The starting design is a nanobody of 121 residues, modelled against an SCP2 domain-containing protein from Streptomyces. The target sequence may represent just one domain of that protein.

Target: MAVDVQKWFNEDFGAGLGRHAEEVRKVGYKYQVNITGYGGGEWWVDTSALRVEQGSPGGADVTITMDSSTFAEVYDNPSQAMTRGFFAGHIKVIGSDSGKFADLLQLAKQ

Starting design: QVQLQESGGGLVQPGGSLRLSCAASGFTFSDYWMSWVRQAPGEGREWVSTISSGGGNTYYADSVEGRFTIARDNVKNTLYLLMDSLKSDDTAVYYCARYAGGSSKPEWDYWGQGTQVTVSS

Folding the sequences together gives this model.
């Protein structure tokens, strides 16, 4: 079964980032993550504050958009699925050249 | 060390064809995903096509899909781009690039010198 996107972004992701606070704060970027389709939503990820919040406040360094089925693949295998999603056009990224989103997912799952 | 050297560019008429080659050395070519990226005059770099390390997966930008074919020969350590039905919008310097992965977007760590493709009547 696919990852529960709402539970991940509303609960588990932030908790995971908190468990790796020192490493996460070094990333220093703000992400806007938009999950479209079934069960999706919009989330703000502030690595300096170690917060993941629902919403779209603006001013993100990186905006990442994908549908929920693509996110399930990314959740299961972040590096490989991000690569496939980029080149297949299933993941759209706007912003900073230095994003670390797949790394953050891997850390937060530990 | 790592070297990527493109060839095969030139001047063609609209509707024409070209085959680009990229000779790779200084690394285990078959371990790496490889890409073609182009840069038109006055523009930023535009991703064109990517091929997986074993050649089993190929990906294309919408602007070239159906007209371009990426291929690789892991015995000869060579990357190819077969370009058909060329248009004036395809005029650019074409770079061979080694895919380095990416956490939020694709990143490339080594680039060739580029080969000029000009589509002009």
């Amino acid at each position: 079964m696919a990852v529960d996107v709402q539970k991940w972004f509303n609960e588990d992701f932030g908790a995971g980032l908190g468990r790796h606070a020192e490493e996460v704060r070094k990333v220093g970027y703000k992400y806007q993550v938009n999950i479209t389709g079934y069960g999706g939503g919009e989330w703000w990820v502030d690595t300096s504050a170690l917060r993941v919040e629902q919403g779209s406040p603006g001013g993100a360094d990186v905006t990442i958009t994908m549908d929920s089925s693509t996110f399930a693949e990314v959740y299961d295998n972040p590096s490989q699925a991000m690569t496939r999603g980029f080149f297949a056009g299933h993941i759209k990224v706007i912003g900073s050249d230095s994003g670390k989103f797949a790394d953050l997912l891997q850390l937060a799952k530990q | 060390q790592v070297q990527l050297q493109e060839s095969g560019g030139g001047l063609v008429q609209p509707g024409g064809s070209l085959r680009l080659s990229c000779a790779a050395s200084g690394f285990t070519f078959s371990d790496y995903w490889m890409s073609w990226v182009r840069q038109a005059p006055g523009e930023g770099r535009e991703w064109v096509s990517t091929i997986s390390s074993g050649g089993g997966n190929t990906y294309y930008a919408d602007s070239v899909e159906g007209r371009f074919t990426i291929a690789r020969d892991n015995v000869k350590n060579t990357l190819y781009l077969l370009m058909d039905s060329l248009k004036s919008d395809d005029t650019a310097v074409y770079y061979c690039a080694r895919y380095a992965g990416g956490s939020s977007k694709p990143e490339w760590d080594y680039w060739g010198q580029g080969t000029q493709v000009t589509v002009s009547s």

Residues are numbered sequentially along each chain, not by an antibody scheme. Every structure and binding outcome here comes from prediction, and none has been measured.

The binder sits with Trp33 of CDR1, Trp47 of the framework, Thr50 and Tyr59 of CDR2, and Tyr99, Pro106 and Trp108 of CDR3 gathered around Phe87, on a helix of the target. Some of these also reach the target's Thr83, Phe86 or Ala88. The middle of CDR3 lies against a later stretch of the target chain, where the binder's Ser103 and Ser104 hydrogen-bond to backbone and its Lys105 forms a salt bridge with the target's Asp97. Each design below is made from the running best, initially this one, and compared with it.

The first design carries W108L, which replaces a CDR3 tryptophan resting against the target's Phe87. The mutation is expected to hurt. The model cannot place the variant reliably, so the leucine's contacts are unknown. Leucine is hydrophobic but lacks a broad, flat ring, which this position may need.

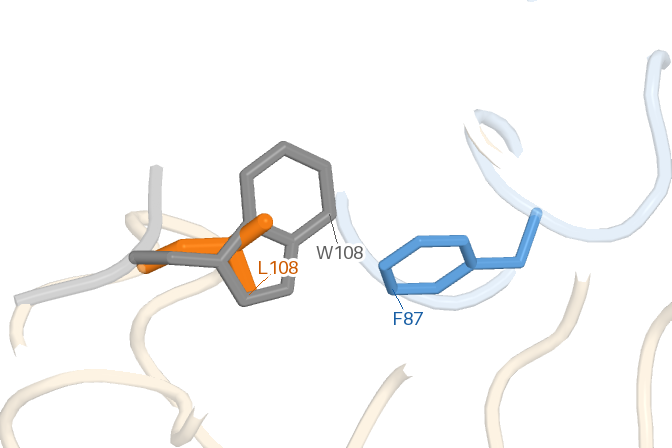
W108L is laid onto the earlier design's pose, with the old side chain in gray, the new one in orange and the target's Phe87 in blue. Dashes in these pictures mark polar contacts in a single prediction; the text goes by what most predictions agree on, which may be fewer bonds.

In S103G, the binder loses the side chain of a serine that hydrogen-bonds to the target's backbone from Lys100 to Asp103 and lies against Lys100. The predicted effect is negative, and no dependable pose emerges. Glycine has no hydroxyl and makes a loop more flexible, and either change could account for the loss.

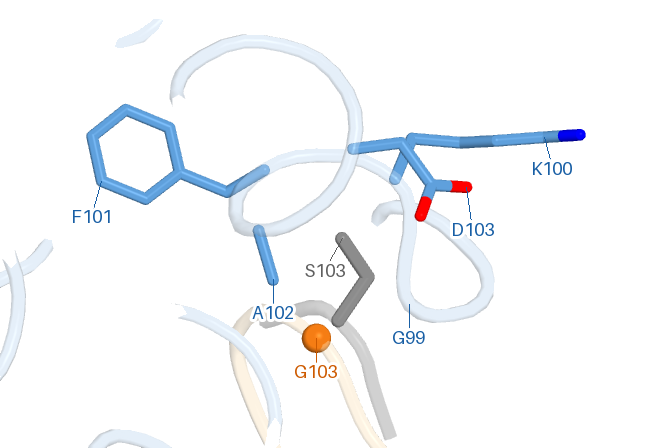
S103G is shown with the target's Gly99, Lys100, Phe101, Ala102 and Asp103.

The binder's Pro106 nestles against the target's Phe86 and Phe87, and P106L exchanges it for leucine. This design is predicted to bind more weakly. Its placement is uncertain, but proline both restrains the backbone and stacks compactly on aromatic rings, and leucine probably does neither job as well.

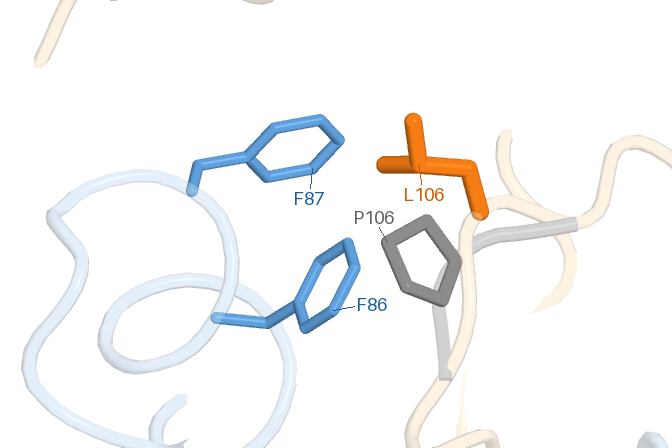
P106L appears beside the target's Phe86 and Phe87.

S35I puts isoleucine in place of a CDR1 serine that only grazes the target's Phe87. Predicted binding is about the same, and the starting design remains the running best. With no trustworthy pose for the variant, there is no telling whether the larger side chain makes any closer contact.

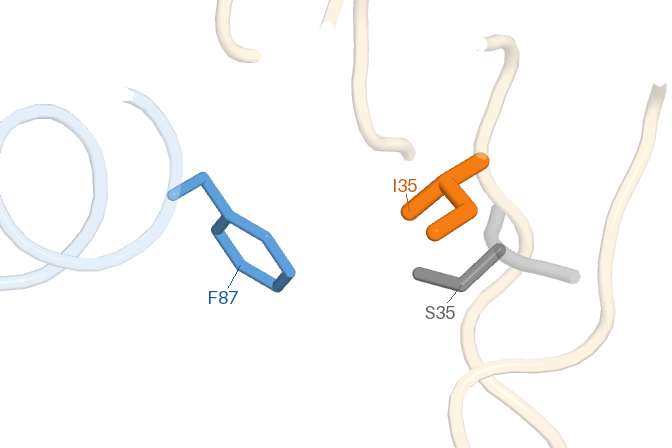
S35I is shown with the target's Phe87.

A100V enlarges a CDR3 alanine that has no consistent contact with the target. The mutation is predicted to improve binding, and this design becomes the running best. Valine makes no lasting contact either, so the contacts do not explain the gain. One possibility is that its branched side chain influences the shape of the loop.

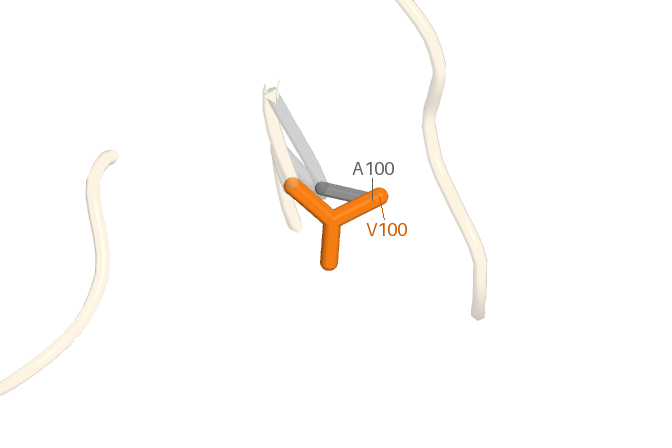
A100V is shown with the old binder laid onto the new pose and no target residue near enough to draw.

With Val100 in place, P106L is tried again, removing the proline that lies against the target's Phe86 and Phe87. By the model, the variant is less likely to bind, and it has no well-defined pose. The change at binder position 100 does not appear to make leucine an adequate substitute.

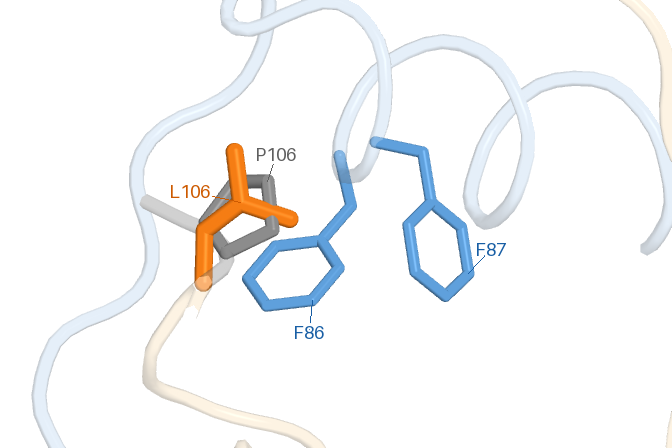
P106L is drawn with Phe86 and Phe87 of the target.

In CDR2, T50L alters a threonine that presses on the target's Phe87. It is predicted to impair binding, and the threonine stays. The new contacts cannot be read with confidence. Leucine may seem a natural partner for phenylalanine, but it is longer than threonine and could crowd the space that the target's ring occupies.

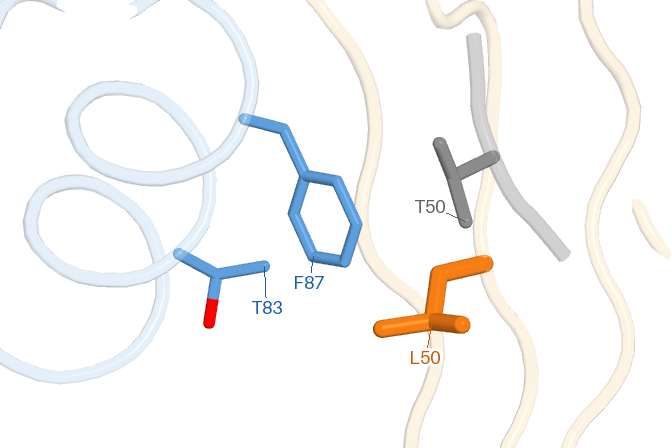
T50L appears with the target's Thr83 and Phe87.

W108Y substitutes tyrosine for the binder's tryptophan lying against the target's Phe87. The predicted effect is positive, so Tyr108 joins Val100 in the running best. The tyrosine only brushes Phe87, which makes closer packing at this position an unlikely explanation. Taken with the leucine result in the starting design, this suggests that an aromatic ring is useful here, and that a smaller one may let its neighbours settle more favourably.

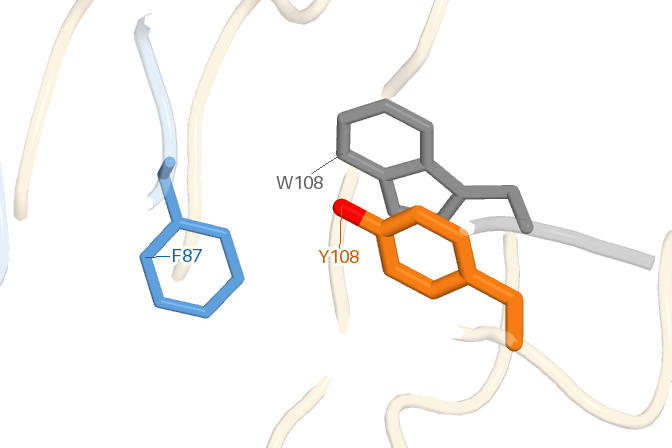
W108Y is shown next to the target's Phe87.

K105G removes the side chain of the binder's Lys105. This lysine met the target's Val93 and Asp97 in the starting design, but in the running best the modelled contacts have shifted and it merely skims Phe86. The mutation is expected to hurt a great deal, and the model finds no convincing placement. So light a contact does not explain so large a loss. Glycine may instead loosen the loop immediately before Pro106.

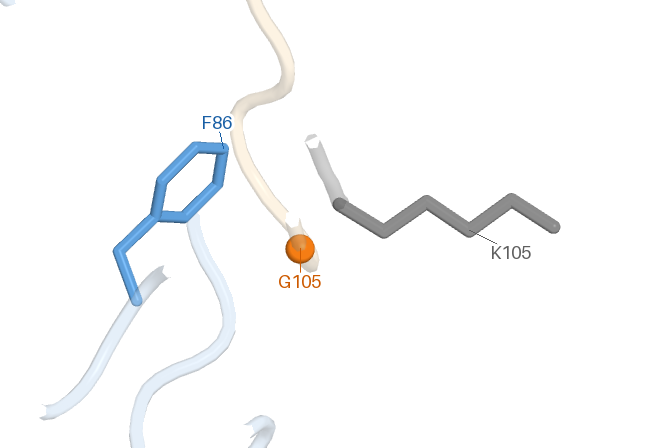
K105G is laid onto the earlier design's pose, with the target's Phe86 drawn.

P106Q introduces a polar glutamine where the binder's proline meets the target's Phe86 and Phe87. The design is predicted to bind far more weakly, and its pose is unresolved. A flexible side chain ending in an amide is probably a poor match for these aromatic rings, and the backbone also loses the restraint of proline.

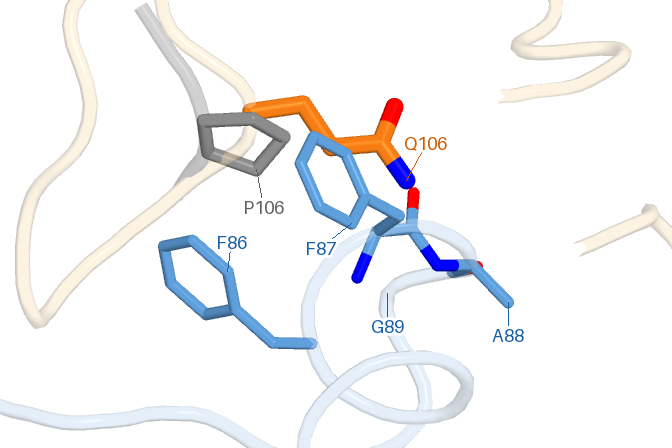
P106Q is overlaid on the earlier design's pose near the target's Phe86, Phe87, Ala88 and Gly89.

In the running best, the binder's Tyr99 also leans on the target's Phe86 and Phe87, and Y99T replaces it with threonine. The predicted effect is strongly negative. No reliable contacts can be assigned to the new residue, but threonine is probably too short to fill the space that the tyrosine ring occupies against the helix.

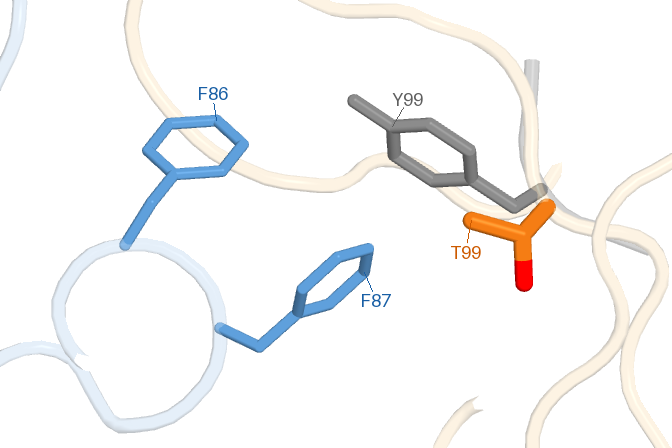
Y99T is placed on the earlier design's pose beside the target's Phe86 and Phe87.

S104T adds a methyl group to the binder's Ser104, whose backbone now hydrogen-bonds to the backbone of Val93, in a strand of the target. Binding is predicted to be essentially unchanged, and the mutation is not carried forward. Threonine keeps the same bond and gains no new partner. Because the bond joins main-chain atoms, it can plausibly survive a small change of side chain.

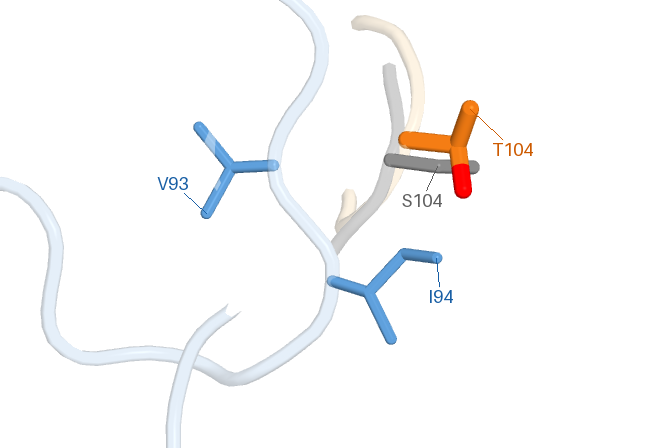
S104T is shown with the target's Val93 and Ile94.

P106A puts a small, nonpolar alanine in place of the proline that contacts the target's Phe86 and Phe87. By the model, this design is much less likely to bind, and it cannot be positioned with confidence. Alanine is unlikely to crowd anything, so excess bulk cannot be the whole explanation at this position. Loss of the proline ring itself is the likelier cause.

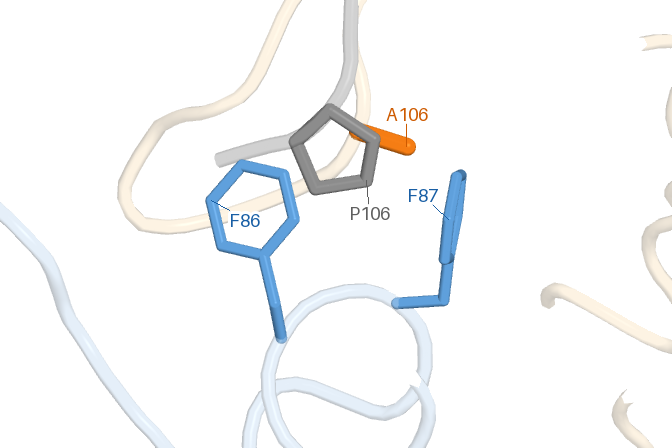
P106A is laid onto the earlier design's pose with the target's Phe86 and Phe87.

S104E brings a longer, negatively charged side chain to the binder position whose serine pairs, backbone to backbone, with the target's Val93. The design is predicted to bind far more tightly and becomes the running best. Glutamate preserves the backbone bond and also lies against the target's Ile94. Its methylene groups may supply a reach that serine and threonine lack. No salt bridge is seen for it, so the contacts give no grounds to credit the charge.

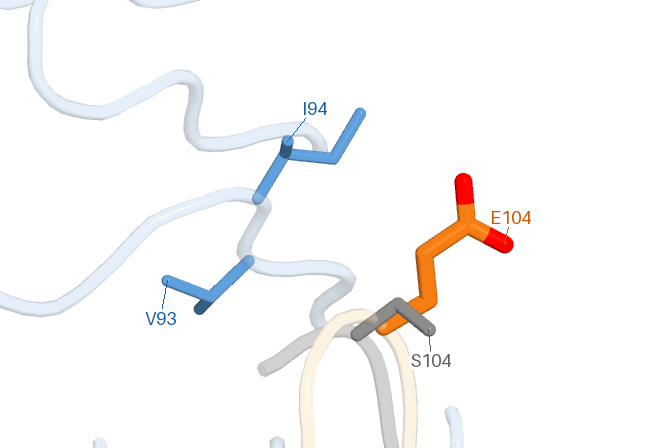
S104E appears alongside the target's Val93 and Ile94.

On this new background, P106M offers methionine to the target's Phe86 and Phe87 in place of the proline that rests on them. The mutation is predicted to impair binding severely and leaves no credible pose. Methionine often packs well with aromatic rings, so the result again suggests that proline's shape and rigidity matter more than hydrophobicity alone.

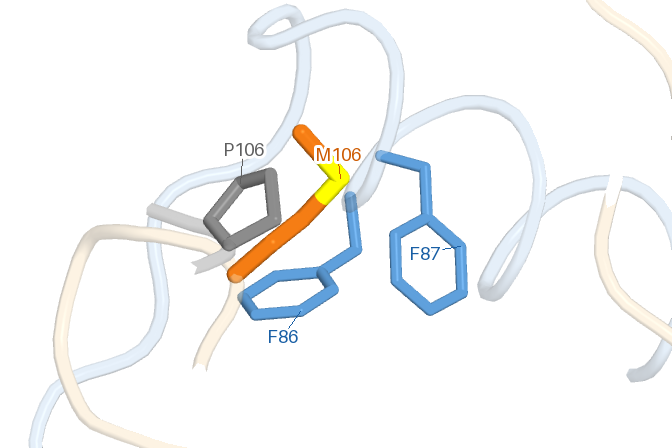
P106M is shown with the target's Phe86 and Phe87.

S103M lengthens the binder's Ser103, which in the running best makes only glancing contact with the target's Val93, Ile94 and Gly95. It is expected to hurt badly, and the methionine's contacts are uncertain. There may be little room for a long side chain beside the strand. Since glycine also fares worse in the starting design, serine may offer a useful combination of small size and polarity without glycine's flexibility.

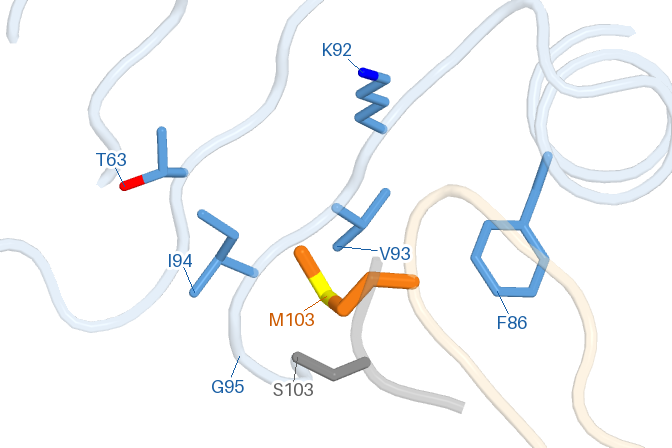
S103M is overlaid on the earlier design's pose among the target's Thr63, Phe86, Lys92, Val93, Ile94 and Gly95.

Y99F removes only the hydroxyl from the binder's tyrosine that sits against the target's Phe86 and Phe87. The predicted effect is neutral, and the running best keeps Tyr99. Phenylalanine contacts the same residues, while elsewhere the binder's Tyr59 picks up a contact with the target's Arg84. Set beside Y99T, this suggests that the ring does the work and the hydroxyl is dispensable.

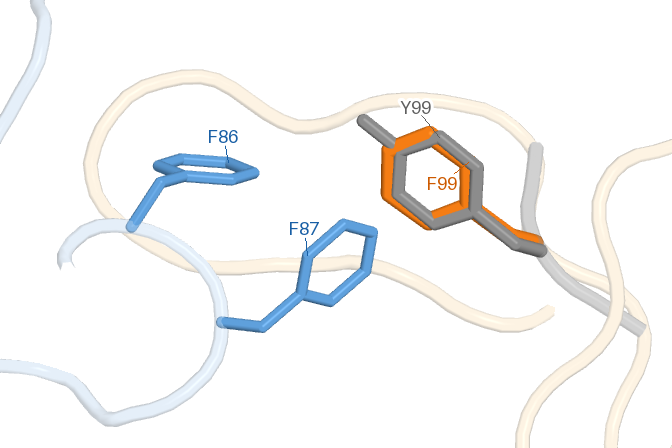
Y99F is drawn with the target's Phe86 and Phe87.

The best design overall carries A100V, S104E and W108Y. It is predicted to bind far more tightly than the starting design, although confidence in its modelled interface is only moderate.

Final design: QVQLQESGGGLVQPGGSLRLSCAASGFTFSDYWMSWVRQAPGEGREWVSTISSGGGNTYYADSVEGRFTIARDNVKNTLYLLMDSLKSDDTAVYYCARYVGGSEKPEYDYWGQGTQVTVSS

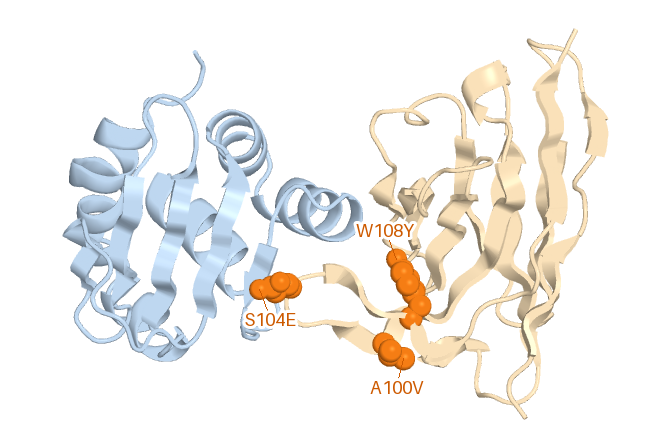
The whole final complex is shown with the target in pale blue, the binder in pale orange and the side chains that differ from the start as orange spheres.

Against this target, the predictions favour a binder that encloses the helical Phe86 and Phe87 while pairing with the strand at Val93. The binder's Trp33, Trp47 and Thr50 surround Phe87, and its Tyr99 and Pro106 meet both rings. Along the same helix, the binder's Trp47 also touches Arg84 and Ala88, its Tyr59 rests on Gln80 and Thr83, its Thr58 backbone hydrogen-bonds to Gln80, and its Asp62 forms a salt bridge with Arg84. These additional contacts appear in the model but are not tested by mutation.

At the phenylalanines, the predictions favour proline at binder position 106, an aromatic ring at 99, whether tyrosine or phenylalanine, and threonine over leucine at 50. At the strand, they favour glutamate at 104, which keeps the backbone bond and reaches the target's Ile94, with a small serine beside it at 103. They also prefer Val100, Lys105 and Tyr108 in the binder to the alternatives tried, even though these residues touch the target lightly or not at all, perhaps because they support the shape of CDR3. By the model, the changes to avoid are replacing Pro106, giving up the aromatic ring at 99 or 108, placing a long hydrophobic side chain at 50 or 103, and introducing glycine at 103 or 105.